Researcher: A lone tryptophan stands out in this binding site, near the end of a helical stretch rich in leucine and lysine. The target is a bacterial transposase of the IS3/IS911 family.

Its sequence is: MTSIRKKYPPSFKAKVALEAIREEKTSAELASQYQVHPSQIRKWKSMALNGMIKLFADNGQKRHKEKDLFIEELYKEIGQLKVELDWLKKKSGLIS

The starting minibinder, 93 residues long, is: SEDEAEDAAAGPGPAGQVRRDQRNARKVEKKRRSIHRLQRIVDAMIAALRKSKDGEAARQIAMLQMYRGMLDSNDRQATSMIRQLQERLAAAQ

The predicted pose of the binder on its target:
């Protein structure tokens, strides 16, 4: 049993939280994919959902980097969704 | 991948194609729901930023408005795909 504290980059937390918010994979599935405990993934999802409006409404300028980081990860998540849709279209033999 | 194995398990021929189409339609519906969740998040972020006096709020709103447009485009694609799959399934009756 390991007792070491793990640190995760903020961009990684945002990416995993956004994937959890999509609800296409369970916390257990994301845990297996990212090698993060399921309870940590549920925590990040909850923090993103519950804190997002407060974070973005905050008048303090010291949170600029955190806001920009989350917006950047959101762009990547939207792009991933587009790639997944294109793959499903090709796999299904559908016409554009 | 698990998806490829499931498609193969549907089997050959017209019956297999029906099973694959039904499965793929469910997957596209799942993507569409995911798109809608992200649309709601983007809308909430824009609304929150409009209340902020942060000097970067206007730039961040502009980026999120662009992202909202991208999500709308993804939604139109998913909706079109669902319609096409439903039509193909109906023709197979």
């Amino acid at each position: 049993m390991t007792s070491i504290r793990k640190k995760y980059p903020p961009s990684f937390k945002a990416k995993v939280a956004l994937e959890a918010i999509r609800e296409e994979k369970t916390s257990a599935e994301l845990a297996s994919q990212y090698q993060v405990h399921p309870s940590q993934i549920r925590k990040w999802k909850s923090m993103a959902l519950n804190g997002m409006i407060k974070l973005f409404a905050d008048n303090g300028q010291k949170r600029h980097k955190e806001k920009d980081l989350f917006i950047e990860e959101l762009y990547k998540e939207i792009g991933q969704l587009k790639v997944e849709l294109d793959w499903l279209k090709k796999k299904s033999g559908l016409i554009s | 991948s698990e998806d490829e194995a499931e498609d193969a398990a549907a089997g050959p021929g017209p019956a297999g194609q029906v099973r694959r189409d039904q499965r793929n339609a469910r997957k596209v519906e799942k993507k569409r729901r995911s798109i809608h969740r992200l649309q709601r998040i983007v809308d909430a972020m824009i609304a929150a930023l409009r209340k902020s006096k942060d000097g970067e709020a206007a730039r961040q709103i502009a980026m999120l408005q662009m992202y909202r447009g991208m999500l709308d485009s993804n939604d139109r694609q998913a909706t079109s795909m669902i319609r096409q799959l439903q039509e193909r399934l109906a023709a197979a009756q």

How do they meet?

Modeller: The binder's second and third helices lie along the target's helices, while its first reaches that tryptophan, Trp87. Every structure and every effect on binding discussed here is computed, not measured.

Researcher: Taking the start as our working design, what does Ala48Leu + Glu56Asn do to the binder?

Modeller: It is predicted to leave binding about the same. In helix 2, leucine adds target Ile53 to the existing contact with Phe56. In helix 3, asparagine only grazes target His64, which binder Asp54 also releases, so gain and loss may cancel.

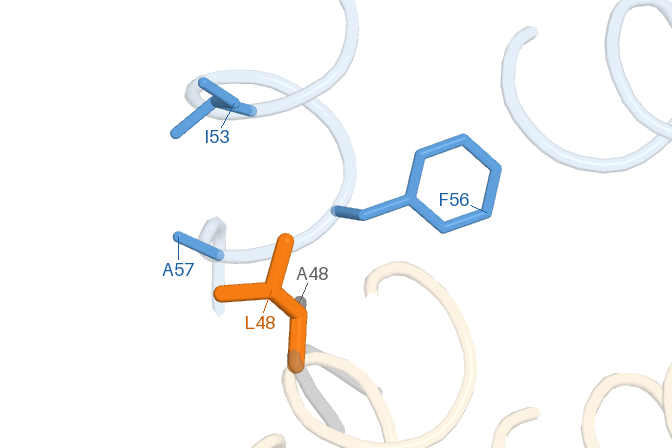
Ala48Leu beside target Ile53, Phe56 and Ala57, with the old side chain gray, the new one orange and target residues blue. Here and below, any dashes link polar atoms that lie close in one sampled model; only those that persist from model to model count as bonds in the text.

Researcher: And Leu49Met + Glu56Ser?

Modeller: Predicted binding holds steady. Methionine gives up leucine's contact with target Phe56, while serine hydrogen-bonds to target His64, where glutamate rested. Neither original side chain appears essential.

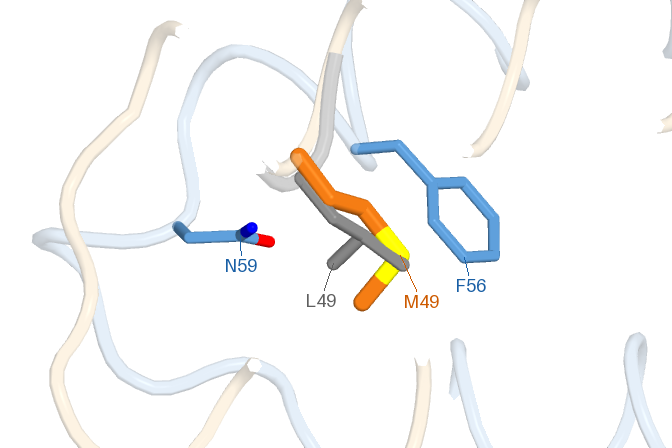
Leu49Met near target Phe56 and Asn59.

Researcher: What about Gln60Phe + Met63Gln + Gln77Leu, all in helix 3?

Modeller: That mutant is predicted to impair binding severely. In the working design, Gln60 hydrogen-bonds to target Asp68, Met63 touches target Ile71, and Gln77 hydrogen-bonds to target Lys82 and Asp86. Hydrophobic replacements cannot make those bonds, but the mutant has no reliable placement, so the cause stays uncertain.

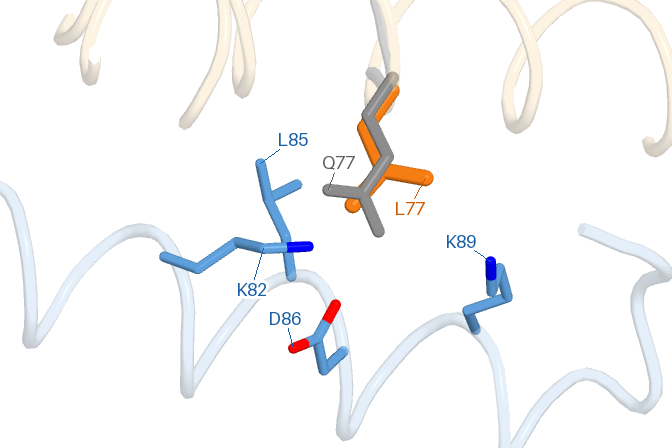
Gln77Leu laid onto the earlier design's pose, with target Lys82, Leu85 and Asp86.

Researcher: How does Lys30His + Ile35Phe fare?

Modeller: No real change in binding is predicted. Phenylalanine extends helix 2's contact from target Leu81 to Leu85, while histidine loses lysine's hydrogen bond to the backbone of target Glu24.

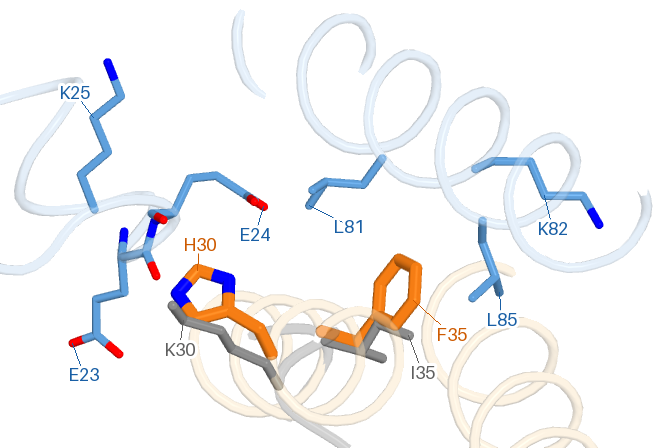
Lys30His and Ile35Phe with target Glu23, Glu24, Leu81 and Leu85.

Researcher: Ser34Thr + Met45Leu + Gln60Ile?

Modeller: These swaps are predicted to impair binding greatly. Beforehand, Ser34 hydrogen-bonds to target Glu24, Met45 nestles among target Met52, Phe56, Phe70 and Leu74, and Gln60 lies against target Lys67 and Ile71. Afterwards, no dependable complex emerges. A hydrophobic replacement for binder Gln60 again accompanies a large loss, which is suggestive but isolates nothing.

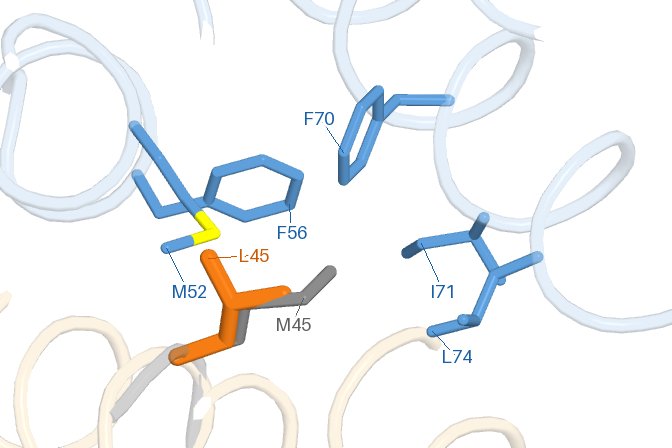
Met45Leu overlaid on the earlier design's pose, among target Met52, Phe56, Phe70 and Leu74.

Researcher: What happens with Lys31Gly + Lys53Arg?

Modeller: Binding is expected to stay much as it is. Glycine surrenders salt bridges to target Glu24 and Glu84, and the contacts don't explain why that costs so little. In the binder's loop, arginine keeps the hydrogen bond to target Asn59, which uses the binder's backbone.

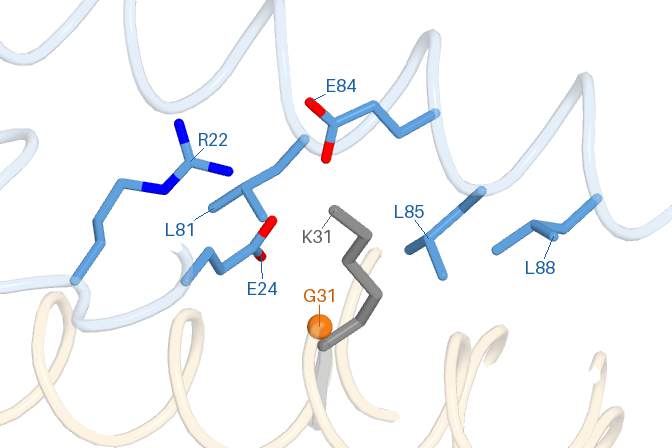
Lys31Gly with target Arg22, Glu24, Leu81 and Glu84.

Researcher: And Arg37Leu + Leu64Lys?

Modeller: The pair is predicted to impair binding sharply. It removes Arg37's salt bridge to target Glu23 and puts a charge where Leu64 touched target Ile71. Burying a charge is generally costly, but without a trustworthy pose either swap could be responsible.

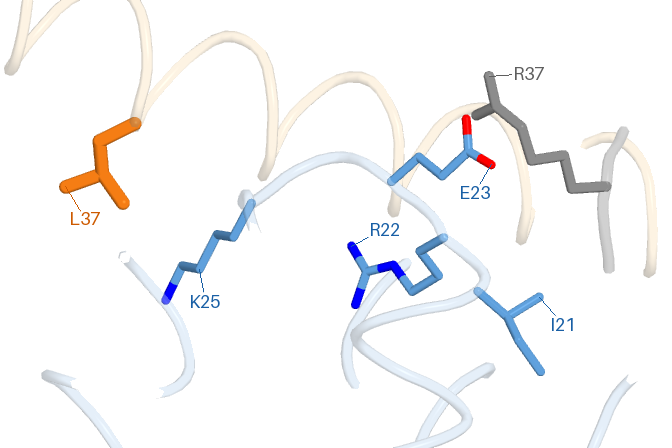
Arg37Leu superimposed on the earlier design's pose, beside target Ile21, Arg22 and Glu23.

Researcher: What about Arg37Leu + Lys51Leu + Arg88Lys?

Modeller: Here predicted binding is essentially unchanged. Leu37 trades the salt bridge for contact with target Ile21, position 51 still has no lasting partner, and Lys88 preserves the hydrogen bond to target Ser92's backbone. Since Arg37Leu is tolerated here, Leu64Lys is the likelier culprit in the previous mutant.

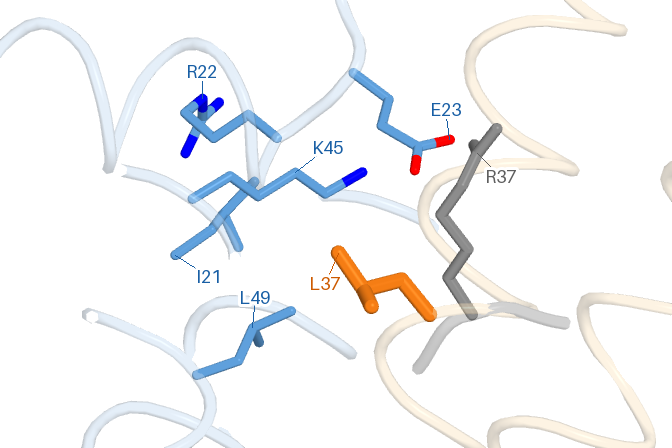
Arg37Leu with target Ile21, Arg22, Glu23 and Leu49.

Researcher: How about Ser34Asp + Leu64Ala?

Modeller: It makes little difference to predicted binding. Position 34 leaves target Arg22 and Glu24 for Leu81, and alanine falls short of target Ile71. Losing leucine's contact at binder position 64 thus seems affordable, suggesting that lysine's charge or length was the trouble.

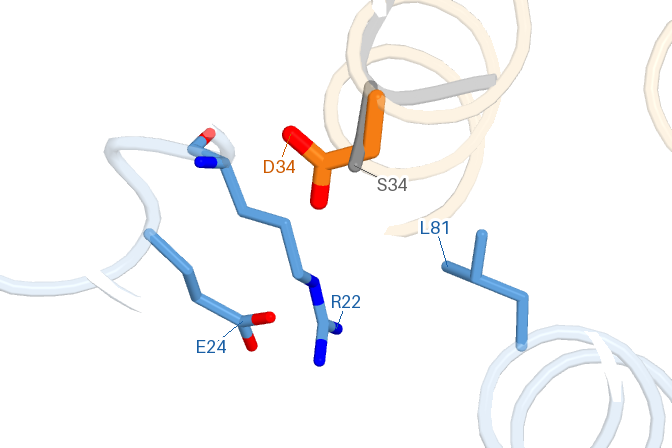
Ser34Asp near target Arg22, Glu24 and Leu81.

Researcher: Lys27Thr + Lys31Ala, both in helix 2?

Modeller: Modelled binding stays level. Threonine still meets target Leu88 and removes a positive charge near target Lys91. Alanine, like glycine, drops position 31's salt bridges. Lysine there also sits near target Arg22, so repulsion may offset some of its attraction.

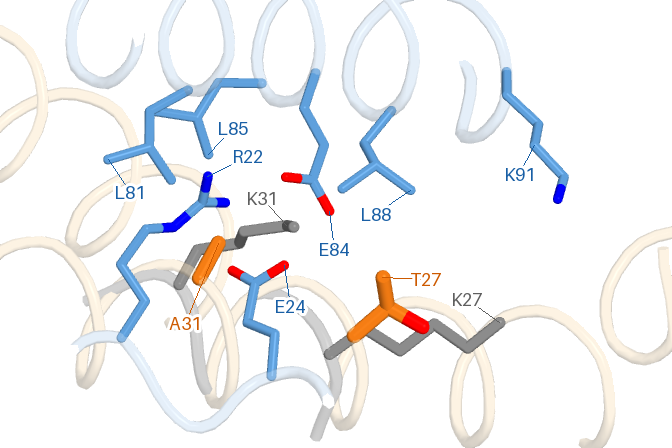
Lys27Thr and Lys31Ala with target Arg22, Glu24, Glu84, Leu88 and Lys91.

Researcher: What does Asp7Lys + Lys27Gln + Ser52Ala do?

Modeller: It is predicted neither to improve nor to impair binding. Helix 1 loses its salt bridges to target Lys91, while Gln27 stays against target Leu88 without lysine's charge. In the loop, position 52 exchanges contact with target Ala57 for a backbone hydrogen bond to target Asn59. The start remains the working design.

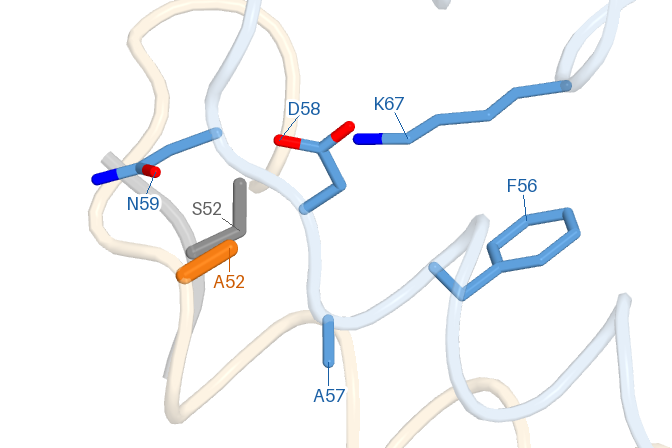
Ser52Ala beside target Ala57, Asp58 and Asn59.

Researcher: And Arg37Lys + Leu49Ala + Leu85Met?

Modeller: This mutant is predicted to improve binding and becomes the working design. Lys37 keeps the salt bridge to target Glu23 and adds target Ile21, though the bond to target Arg22's backbone goes. Ala49 only brushes target Phe56, and Met85 stays against target Leu94. Binder Gln60 moves from target Lys67 and Asp68 to Phe56, perhaps using room that alanine frees. No single swap can take the credit.

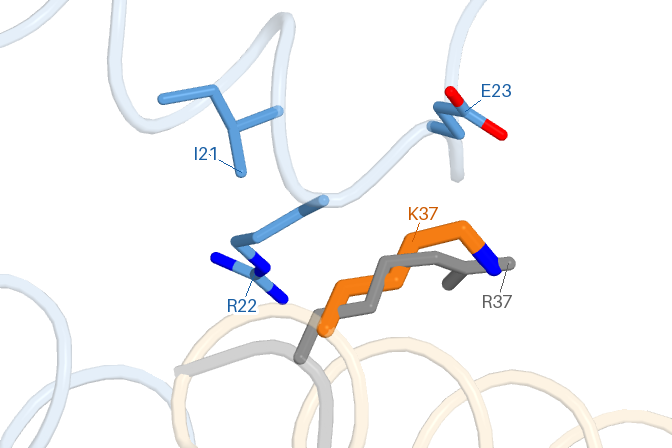
Arg37Lys with target Ile21, Arg22 and Glu23.

Researcher: From there, Gln77Trp + Gln84Arg + Arg88Trp?

Modeller: Together they are predicted to impair binding heavily. Helix 3 loses hydrogen bonds to target Lys82 and Asp86 and to the backbones of target Ile95 and Ser92. Instead, Trp77 leans on target Leu85 and Lys89, Arg84 skims target Ser96, and Trp88 meets target Leu94. Bulk seems a poor substitute for those polar links.

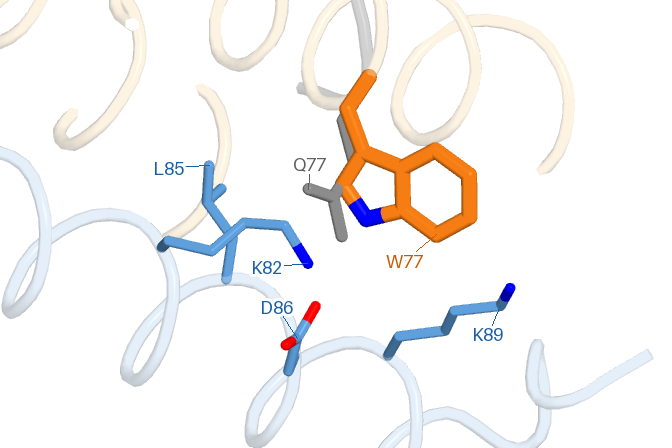
Gln77Trp with target Lys82, Leu85, Asp86 and Lys89.

Researcher: How does Met45Leu + Met81Gln fare?

Modeller: Binding is predicted to improve, so both swaps carry forward. Leu45 keeps target Phe56 and Phe70, leaves Leu74 and gains Met52 and Ile53; its branched shape may suit that hydrophobic cluster. Gln81 retains target Lys89 and Leu94 but releases Leu85 and Leu88. Neither swap is isolated, though the earlier loss involving Met45Leu now looks attributable to its companions or its background.

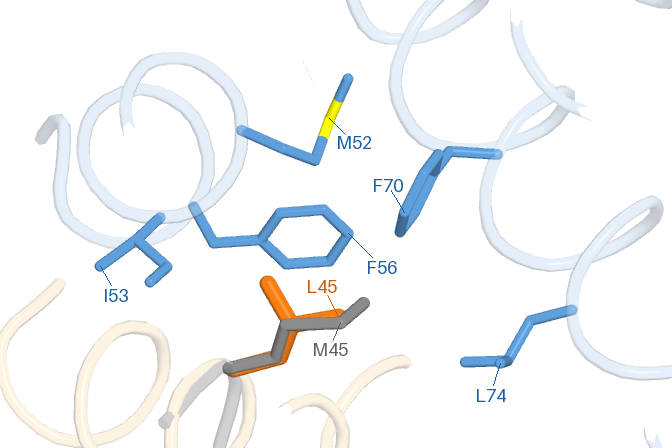
Met45Leu among target Met52, Ile53, Phe56, Phe70 and Leu74.

Researcher: What about Ile41Leu + Met63Val + Met85Leu?

Modeller: The combination is predicted to improve binding, and all three enter the working design. Position 41 shifts from target Ile21 and Leu49 to Phe70, Val63 scarcely reaches target Ile71, and the restored Leu85 keeps target Leu94. Binder Tyr67 and Gln81 gain hydrogen bonds to the target's backbone at Ile71 and Leu85, respectively, so the helices may settle more snugly.

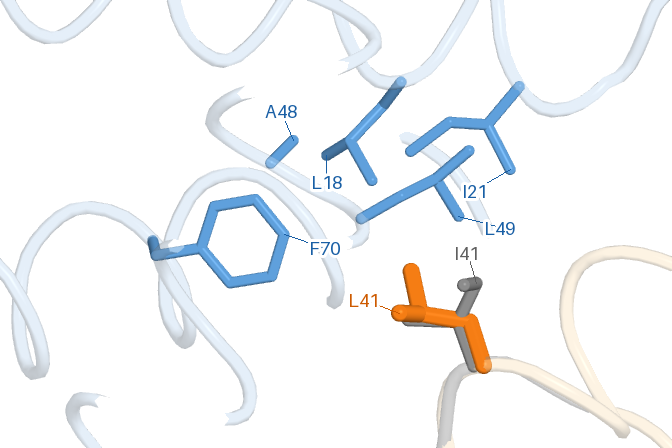
Ile41Leu with target Ile21, Leu49 and Phe70.

Researcher: And Glu4Asp + Ser34Thr + Tyr67Asn?

Modeller: A large impairment of binding is predicted. Tyrosine's ring spans target Ile71, Leu74, Tyr75 and Ile78, whereas the small, polar asparagine holds none of them. Thr34 loses serine's hydrogen bonds to target Arg22 and Glu24, and Asp4 in helix 1 merely grazes target Lys91. The missing ring is a plausible cause, although Ser34Thr also appears in an earlier large loss.

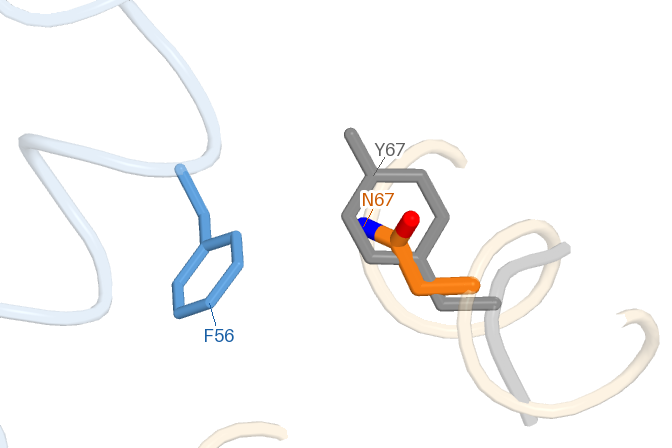
Tyr67Asn with the old binder laid onto the new pose, showing target Phe56.

Researcher: What happens with Leu45Ser + Lys51Glu + Arg88Ala?

Modeller: That set is predicted to impair binding strongly. Ser45 keeps target Met52 and Phe56 but loses Ile53 and Phe70. Glu51 drops faint contacts with target Ala57 and Asn59, and Ala88 loses the bond to target Ser92. A small hydroxyl side chain probably fills the hydrophobic cluster poorly, though the other swaps may contribute.

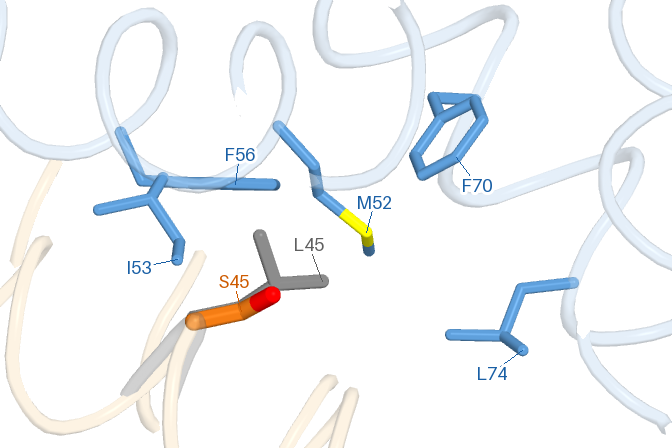
Leu45Ser among target Met52, Ile53, Phe56 and Phe70.

Researcher: Which design ranks highest overall?

Modeller: The one carrying Arg37Lys + Ile41Leu + Met45Leu + Leu49Ala + Met63Val + Met81Gln, which is predicted to bind far better than the start.

Its sequence is: SEDEAEDAAAGPGPAGQVRRDQRNARKVEKKRRSIHKLQRLVDALIAAARKSKDGEAARQIAVLQMYRGMLDSNDRQATSQIRQLQERLAAAQ

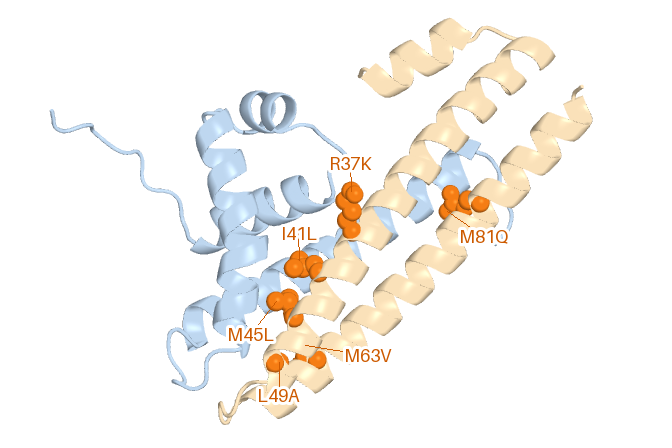
The whole final complex, with the target pale blue, the binder pale orange and side chains that differ from the start as orange spheres.

Researcher: So what does this target want from a binder?

Modeller: The predictions favor a hydrophobic centre with polar links around it, though grouped swaps make each position's role an inference. Binder Leu41 and Leu45 cover the target's cluster of Met52, Ile53, Phe56 and Phe70, with a small residue at 49 and glutamine at 60 alongside. A large ring, binder Tyr67, lies along the target helix from Ile71 to Ile78.

Further out, they favor Gln77 facing target Lys82 and Asp86, and hydrogen-bond donors at binder positions 84 and 88 for the target's terminal backbone. Lys37 suits target Glu23, although that salt bridge seems dispensable, as do those from binder positions 7 and 31.

On the binder, the predictions argue against small polar residues at 45 or 67, lysine at 64, hydrophobic replacements at 60 or 77, and possibly threonine at 34 and tryptophan or alanine at 88.